Biochemist: The target is a bacterial YbgC/FadM family acyl-CoA thioesterase: MKTELSLIVRPTEIDVNGHVNNAKYLEYLEWGREEWYEANDLHYETLKSLGVQTVTVNININYRRECVQGDRLTVTTEPKSVGRSSFVLEQHIYNAEGLHCADALVTSVAMDSETRKSRPVPEELRRLFHAEA

The starting nanobody, numbered sequentially along its chain, is: DVQLVESGGGLVQAGGSLRLSCAASGFTVDDPKMYWGRQAPGKGREWVSGINKPLDRTAYASSVKGRFTISRDNAKNTLYLQMNNLKPEDTALYYCAKKNPENKAQRYWGQGTQVTVSS

Co-folded model of the target and the binder:
Amino acid sequence: MKTELSLIVRPTEIDVNGHVNNAKYLEYLEWGREEWYEANDLHYETLKSLGVQTVTVNININYRRECVQGDRLTVTTEPKSVGRSSFVLEQHIYNAEGLHCADALVTSVAMDSETRKSRPVPEELRRLFHAEA
Amino acid sequence: DVQLVESGGGLVQAGGSLRLSCAASGFTVDDPKMYWGRQAPGKGREWVSGINKPLDRTAYASSVKGRFTISRDNAKNTLYLQMNNLKPEDTALYYCAKKNPENKAQRYWGQGTQVTVSS
């Protein structure tokens, strides 16, 4: 399932140039992923009960358009691809006019909570990459 | 005791609107992460929309984005789901839920309110 997070840029998120700090975009993406996990019943507690942790190992982000205080942003999150022990989420940030502010490919690895080694992506998570077909 | 009671469901024609309410007791709605879910006949439960602290962070399933709005009224201790431009596919039992901060695997939910959208 694809999810959409709505948020408003706060004054404390602005850099000295009057635009959203580049690092803050990563935080918006993280909030979007938190909602995506929640919406798909794969929140922290569910994964913990399966003995699984997900660890973000790479974020490839493109900054397309500046955002300013008071902008209403939409962060979209959807499954992109899944490997044996890794998966990629595709994320986009749009402003209220529907213009593209940022996009990212976020790679995560499934890890066994006990051994702390990579493991196959659990079926509960894997099926989300095949449900659309 | 934590209690969630949904209301505002009913029969409505396609294109119509409804506002669902979730009256909460045993906690204040302004603190925990809360959400609306639904269950259509013959289908599993589906997450619809969530609201976080601060109040301006809301999230939606893409299928309802732009038609549904989640909100809360702290004075009435009530969570809302405004549903506009309803479609027959929105027919379901709608329920509100909150997370237990002490046991993150546990959810509290209500009995639900039926929404039926005729074509």

Structural biologist: All structures and binding outcomes here are computed predictions, not measurements.

Biochemist: What does the binder mutation A59→L do?

Structural biologist: A59, in CDR2, rests against the target's L5 and E35. Predicted binding is greatly reduced. No reliable pose emerges, perhaps because leucine needs more room than this spot offers.

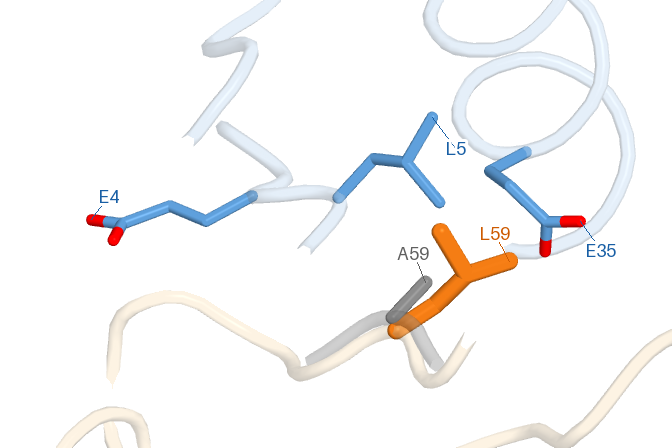
A59→L overlaid on the earlier pose, with the old side chain gray, the new one orange, and target E4, L5 and E35 blue. Each close-up shows one of several predicted models, with close polar atoms joined by dashes; a bond that most other predictions lack is treated as absent in the text.

Biochemist: And R57→Q, also in CDR2?

Structural biologist: R57 lies against the target's W31. The variant is a far poorer predicted binder, with no dependable placement. Glutamine may offer too little nonpolar surface to cover the tryptophan ring.

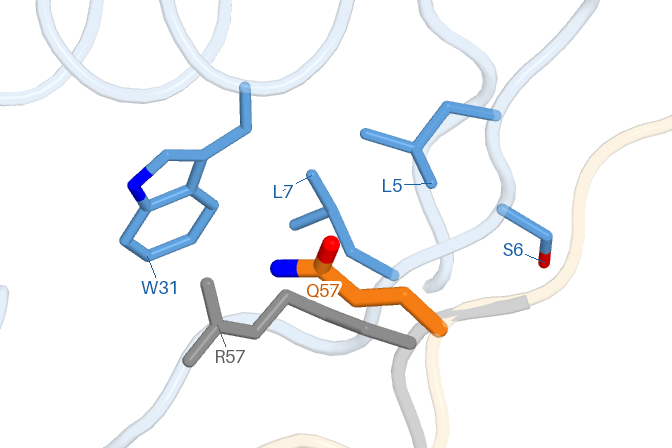
R57→Q with target L5, S6, L7 and W31.

Biochemist: What about A59→Y?

Structural biologist: This replaces the alanine touching target L5 and E35, and it underperforms in silico. Its pose is uncertain, but crowding is again plausible.

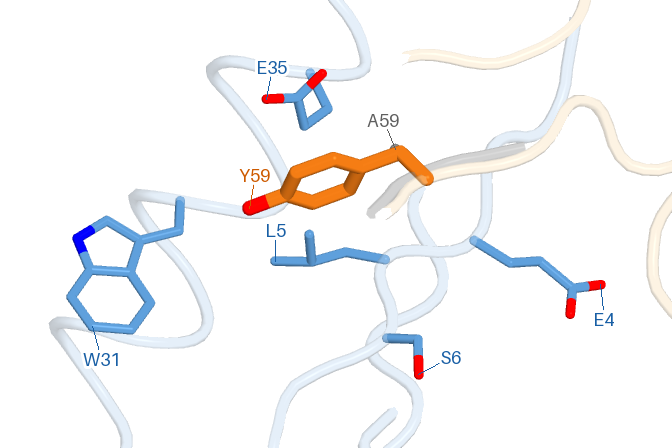
A59→Y overlaid on the earlier pose, near target L5, W31 and E35.

Biochemist: How does T58→L fare?

Structural biologist: T58, in CDR2, shares a backbone hydrogen bond with the target's S6. The mutation is expected to enhance affinity, and this variant becomes the current lead. Leucine keeps the same bond, so that contact doesn't explain the gain.

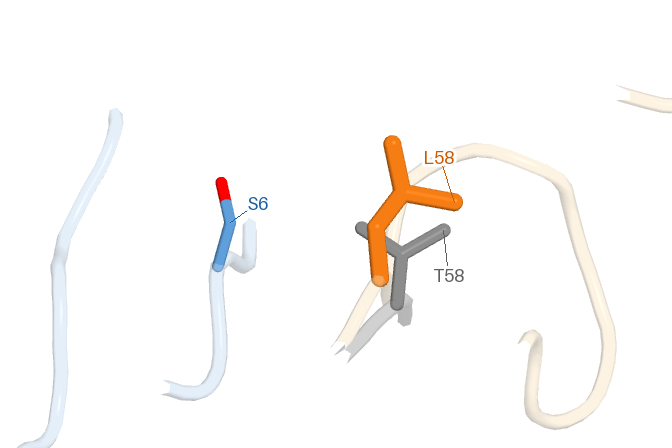
T58→L beside target S6.

Biochemist: What happens with R107→K in CDR3?

Structural biologist: In the current lead, R107 forms salt bridges with target E38 and D41, and both touches and hydrogen-bonds to H43. Predicted binding is essentially unchanged, so arginine stays. Lysine keeps only the D41 bridge, but binder R57 gains contact with target L5, and binder K99 a hydrogen bond to H43, which may compensate.

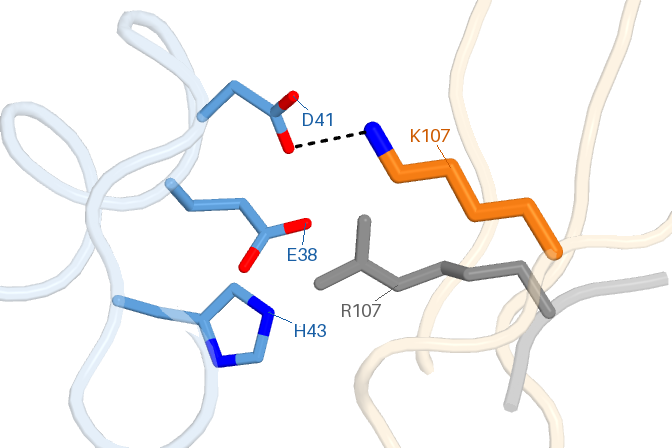
R107→K with target E38, D41 and H43.

Biochemist: And K99→Q, in the same loop?

Structural biologist: K99 makes a salt bridge with the target's E38. This variant is far inferior by the score and has no convincing pose. Neutral glutamine cannot form that bridge, which may matter in this particular sequence.

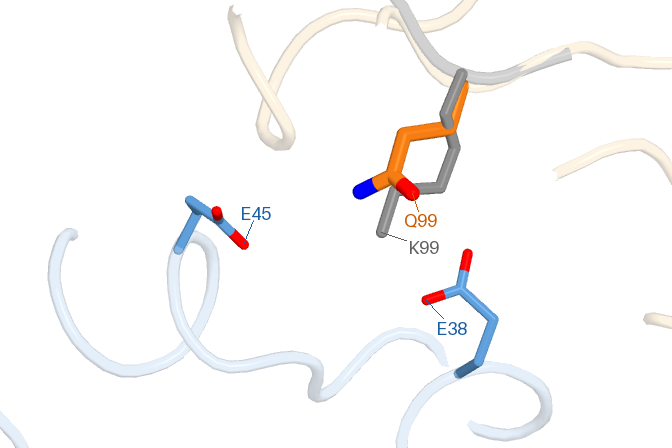
K99→Q overlaid on the earlier pose, with target E38 and E45.

Biochemist: What if N52→W and L58→F come together in CDR2?

Structural biologist: N52 hydrogen-bonds to target E35, and L58 pairs with the backbone of target S6. The combination is expected to reduce affinity sharply. It cannot be placed reliably; the large rings may crowd the interface, though neither can be blamed individually.

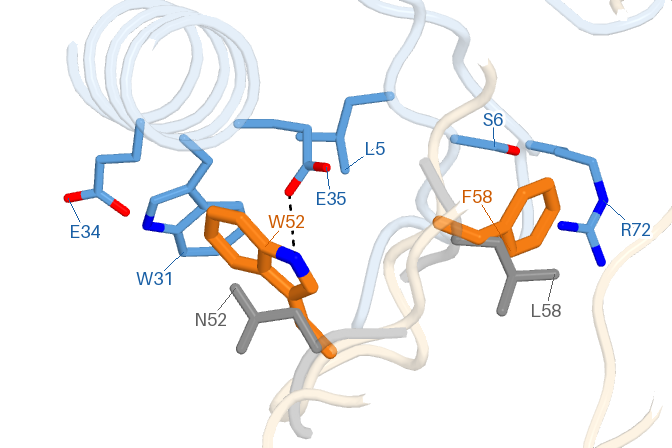
N52→W and L58→F near target S6, W31, E34 and E35.

Biochemist: How does A59→L behave with L58 present?

Structural biologist: A59 still sits against target L5 and E35. The variant underperforms badly in silico, again without a trustworthy pose. The neighboring leucine apparently creates no extra room.

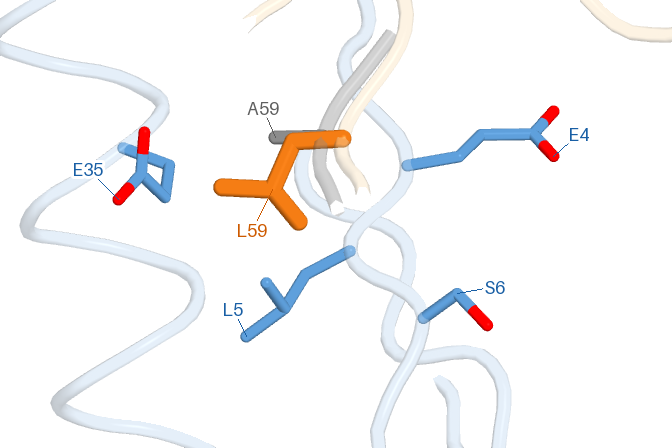
A59→L overlaid on the earlier pose, with target E4, L5, S6 and E35.

Biochemist: What about Q106→K?

Structural biologist: Q106, in CDR3, has no persistent contact with the target. Predicted binding is about the same, and the current lead stands. Lysine finds no steady partner either.

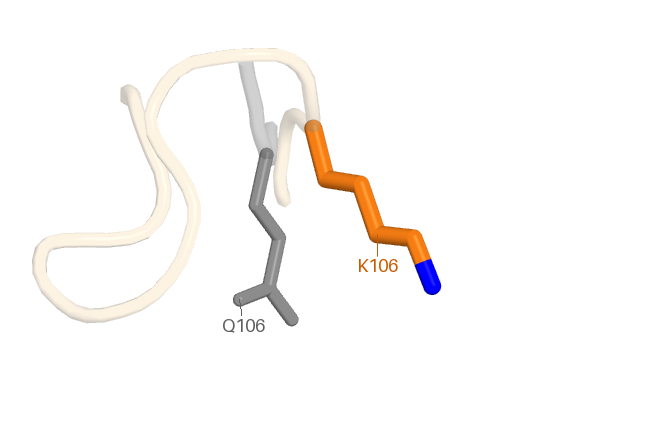
Q106→K, with no target residue close enough to draw.

Biochemist: And K104→Y?

Structural biologist: This CDR3 lysine leans on the target's E45. The variant is a much poorer predicted binder, and its pose is unresolved. A bulky, neutral ring probably suits that acidic neighbor less than a flexible, positive side chain.

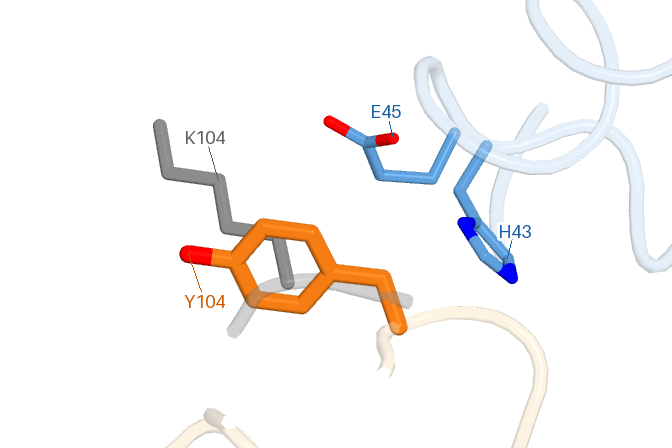
K104→Y with target H43 and E45.

Biochemist: What does R107→L do?

Structural biologist: It replaces the arginine engaging target E38, D41 and H43. Predicted binding is strongly reduced, and no reliable complex emerges. Since lysine is tolerated, positive charge seems to be what this acidic patch favors.

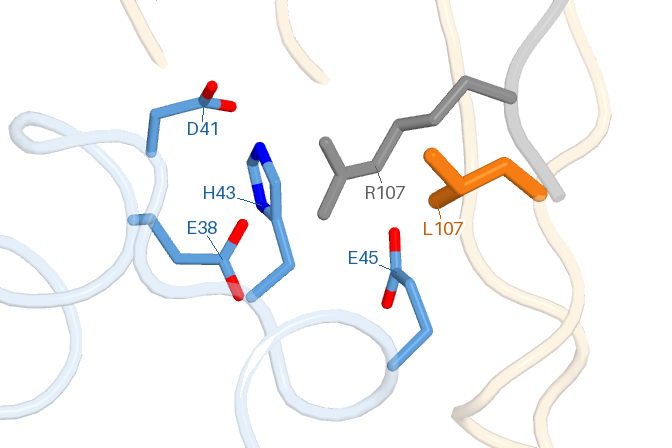
R107→L with target E38, D41, H43 and E45.

Biochemist: And L58→N?

Structural biologist: L58 makes the backbone bond to target S6. The variant is inferior by the score, so leucine stays. Asparagine preserves that bond, but binder R107 loses its bridge to target E38, suggesting an indirect effect on how the nanobody sits.

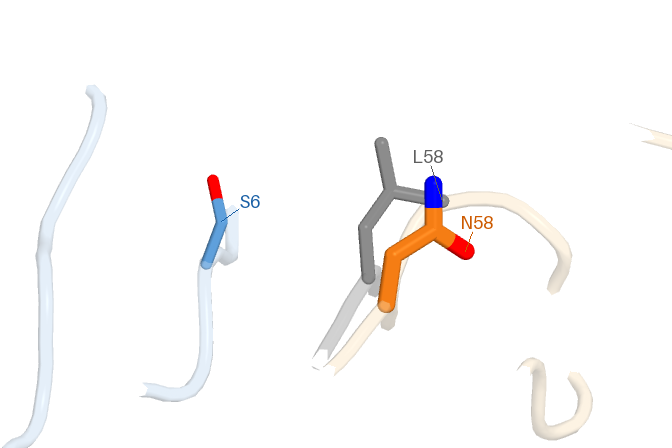
L58→N beside target S6.

Biochemist: What about combining Q106→K and R107→K?

Structural biologist: Q106 has no steady partner, while R107 contacts target E38, D41 and H43. The pair outperforms in silico and is carried forward. K106 remains unengaged, and K107 bridges only to D41. Each mutation alone is neutral, and these contacts don't account for the joint benefit; extra positive charge near an acidic surface might contribute.

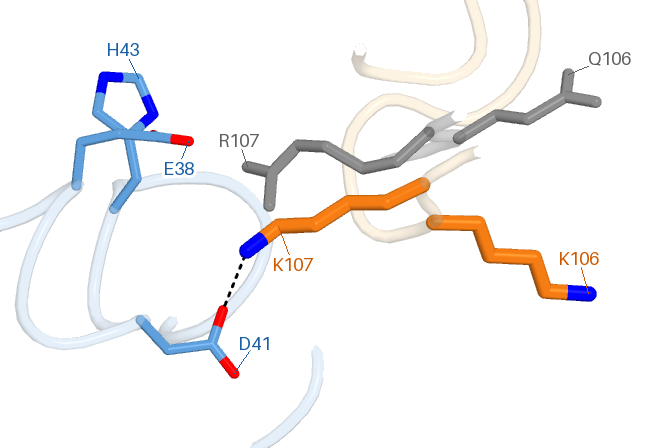
Q106→K and R107→K with target E38, D41 and H43.

Biochemist: How do N52→R and R57→L fare together?

Structural biologist: In the current lead, N52 only grazes target E35, and R57 lies against target L5 and W31. Predicted binding is roughly unchanged, so neither mutation is kept. R52 forms salt bridges with target E34 and E35, L57 retains the L5 and W31 contacts, and binder K33 gains a bridge to target E38. Gains and costs may cancel, but the mutations' effects cannot be separated.

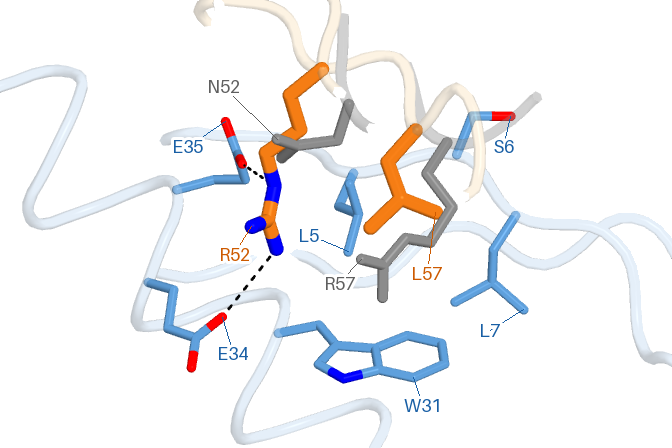
N52→R and R57→L near target L5, W31, E34 and E35.

Biochemist: And L55→G in CDR2?

Structural biologist: L55 just brushes the target's R10. Predicted binding is improved, making this the current lead. Glycine has no lasting target contact, while binder K104 gains a backbone hydrogen bond to target H43. Added flexibility may let the nanobody settle more comfortably.

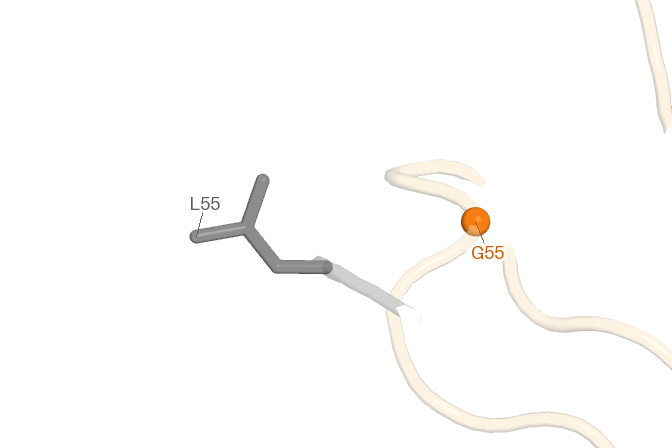
L55→G with the old binder overlaid on the new pose and no target residue close enough to draw.

Biochemist: What happens with P32→V plus K99→Q?

Structural biologist: P32, in CDR1, makes no stable target contact; K99 bridges to target E38 and touches H43. The variant is superior by the score, and both mutations are kept. V32 has no steady partner, and Q99 scarcely reaches E38. Binder R57 gains contact with target L5, but K104 loses its hold on target H43 and E45, and K107 its bridge to target D41.

Those contacts don't explain the improvement. K99→Q alone is strongly unfavorable in an earlier lead, so context evidently matters. Replacing proline may let the loops rearrange, although the intervening mutations could also contribute.

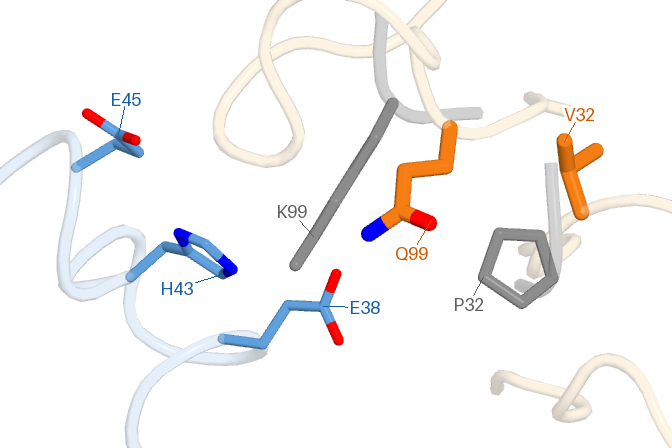
P32→V and K99→Q with target E38, H43 and E45.

Biochemist: Which design comes out best overall?

Structural biologist: That variant, carrying P32→V, L55→G, T58→L, K99→Q, Q106→K and R107→K. It is a far better predicted binder than the start, with a confidently modelled interface.

Its sequence is: DVQLVESGGGLVQAGGSLRLSCAASGFTVDDVKMYWGRQAPGKGREWVSGINKPGDRLAYASSVKGRFTISRDNAKNTLYLQMNNLKPEDTALYYCAKQNPENKAKKYWGQGTQVTVSS

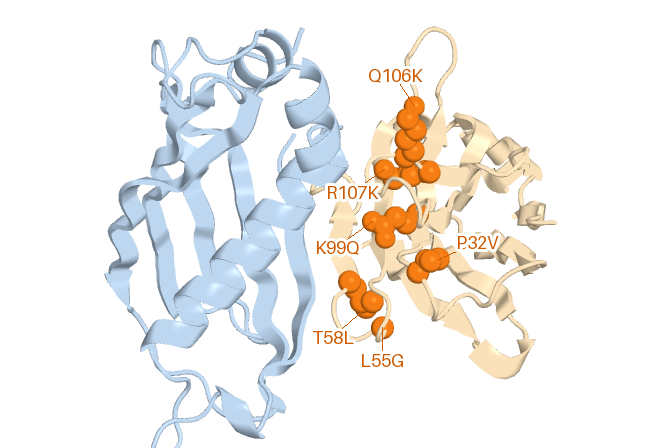
The final complex, with the target pale blue, the binder pale orange and side chains that differ from the start as orange spheres.

Biochemist: So what does this target want from a binder?

Structural biologist: The predictions favor backbone pairing along the target's N-terminal stretch: binder L58, Y60 and S62 bond to target S6, E4 and K2, respectively. Leucine is the best residue tried at 58. The framework also supplies K65, bridging to target E4, and W47, against target M1 and A39. Nearby, the predictions favor a small alanine at binder position 59 and enough nonpolar surface at 57 to cover target L5 and W31.

They also favor complementary charges and hydrogen bonds. On the target's acidic helix, binder K33 bridges to E35 and E38, and binder Y35 hydrogen-bonds to E38; binder D56 pairs with target R10. In CDR3, A105 rests on target H43 and E45, and positive side chains look preferable at 104 and 107, though neither keeps a steady contact in the final model. Glycine is favored at 55, while K106 with K107, and V32 with Q99, are supported only as pairs.

The predictions disfavor bulk at 59, glutamine at 57, asparagine at 58, the W52 and F58 combination, tyrosine at 104, leucine at 107, and glutamine at 99 without the accompanying changes.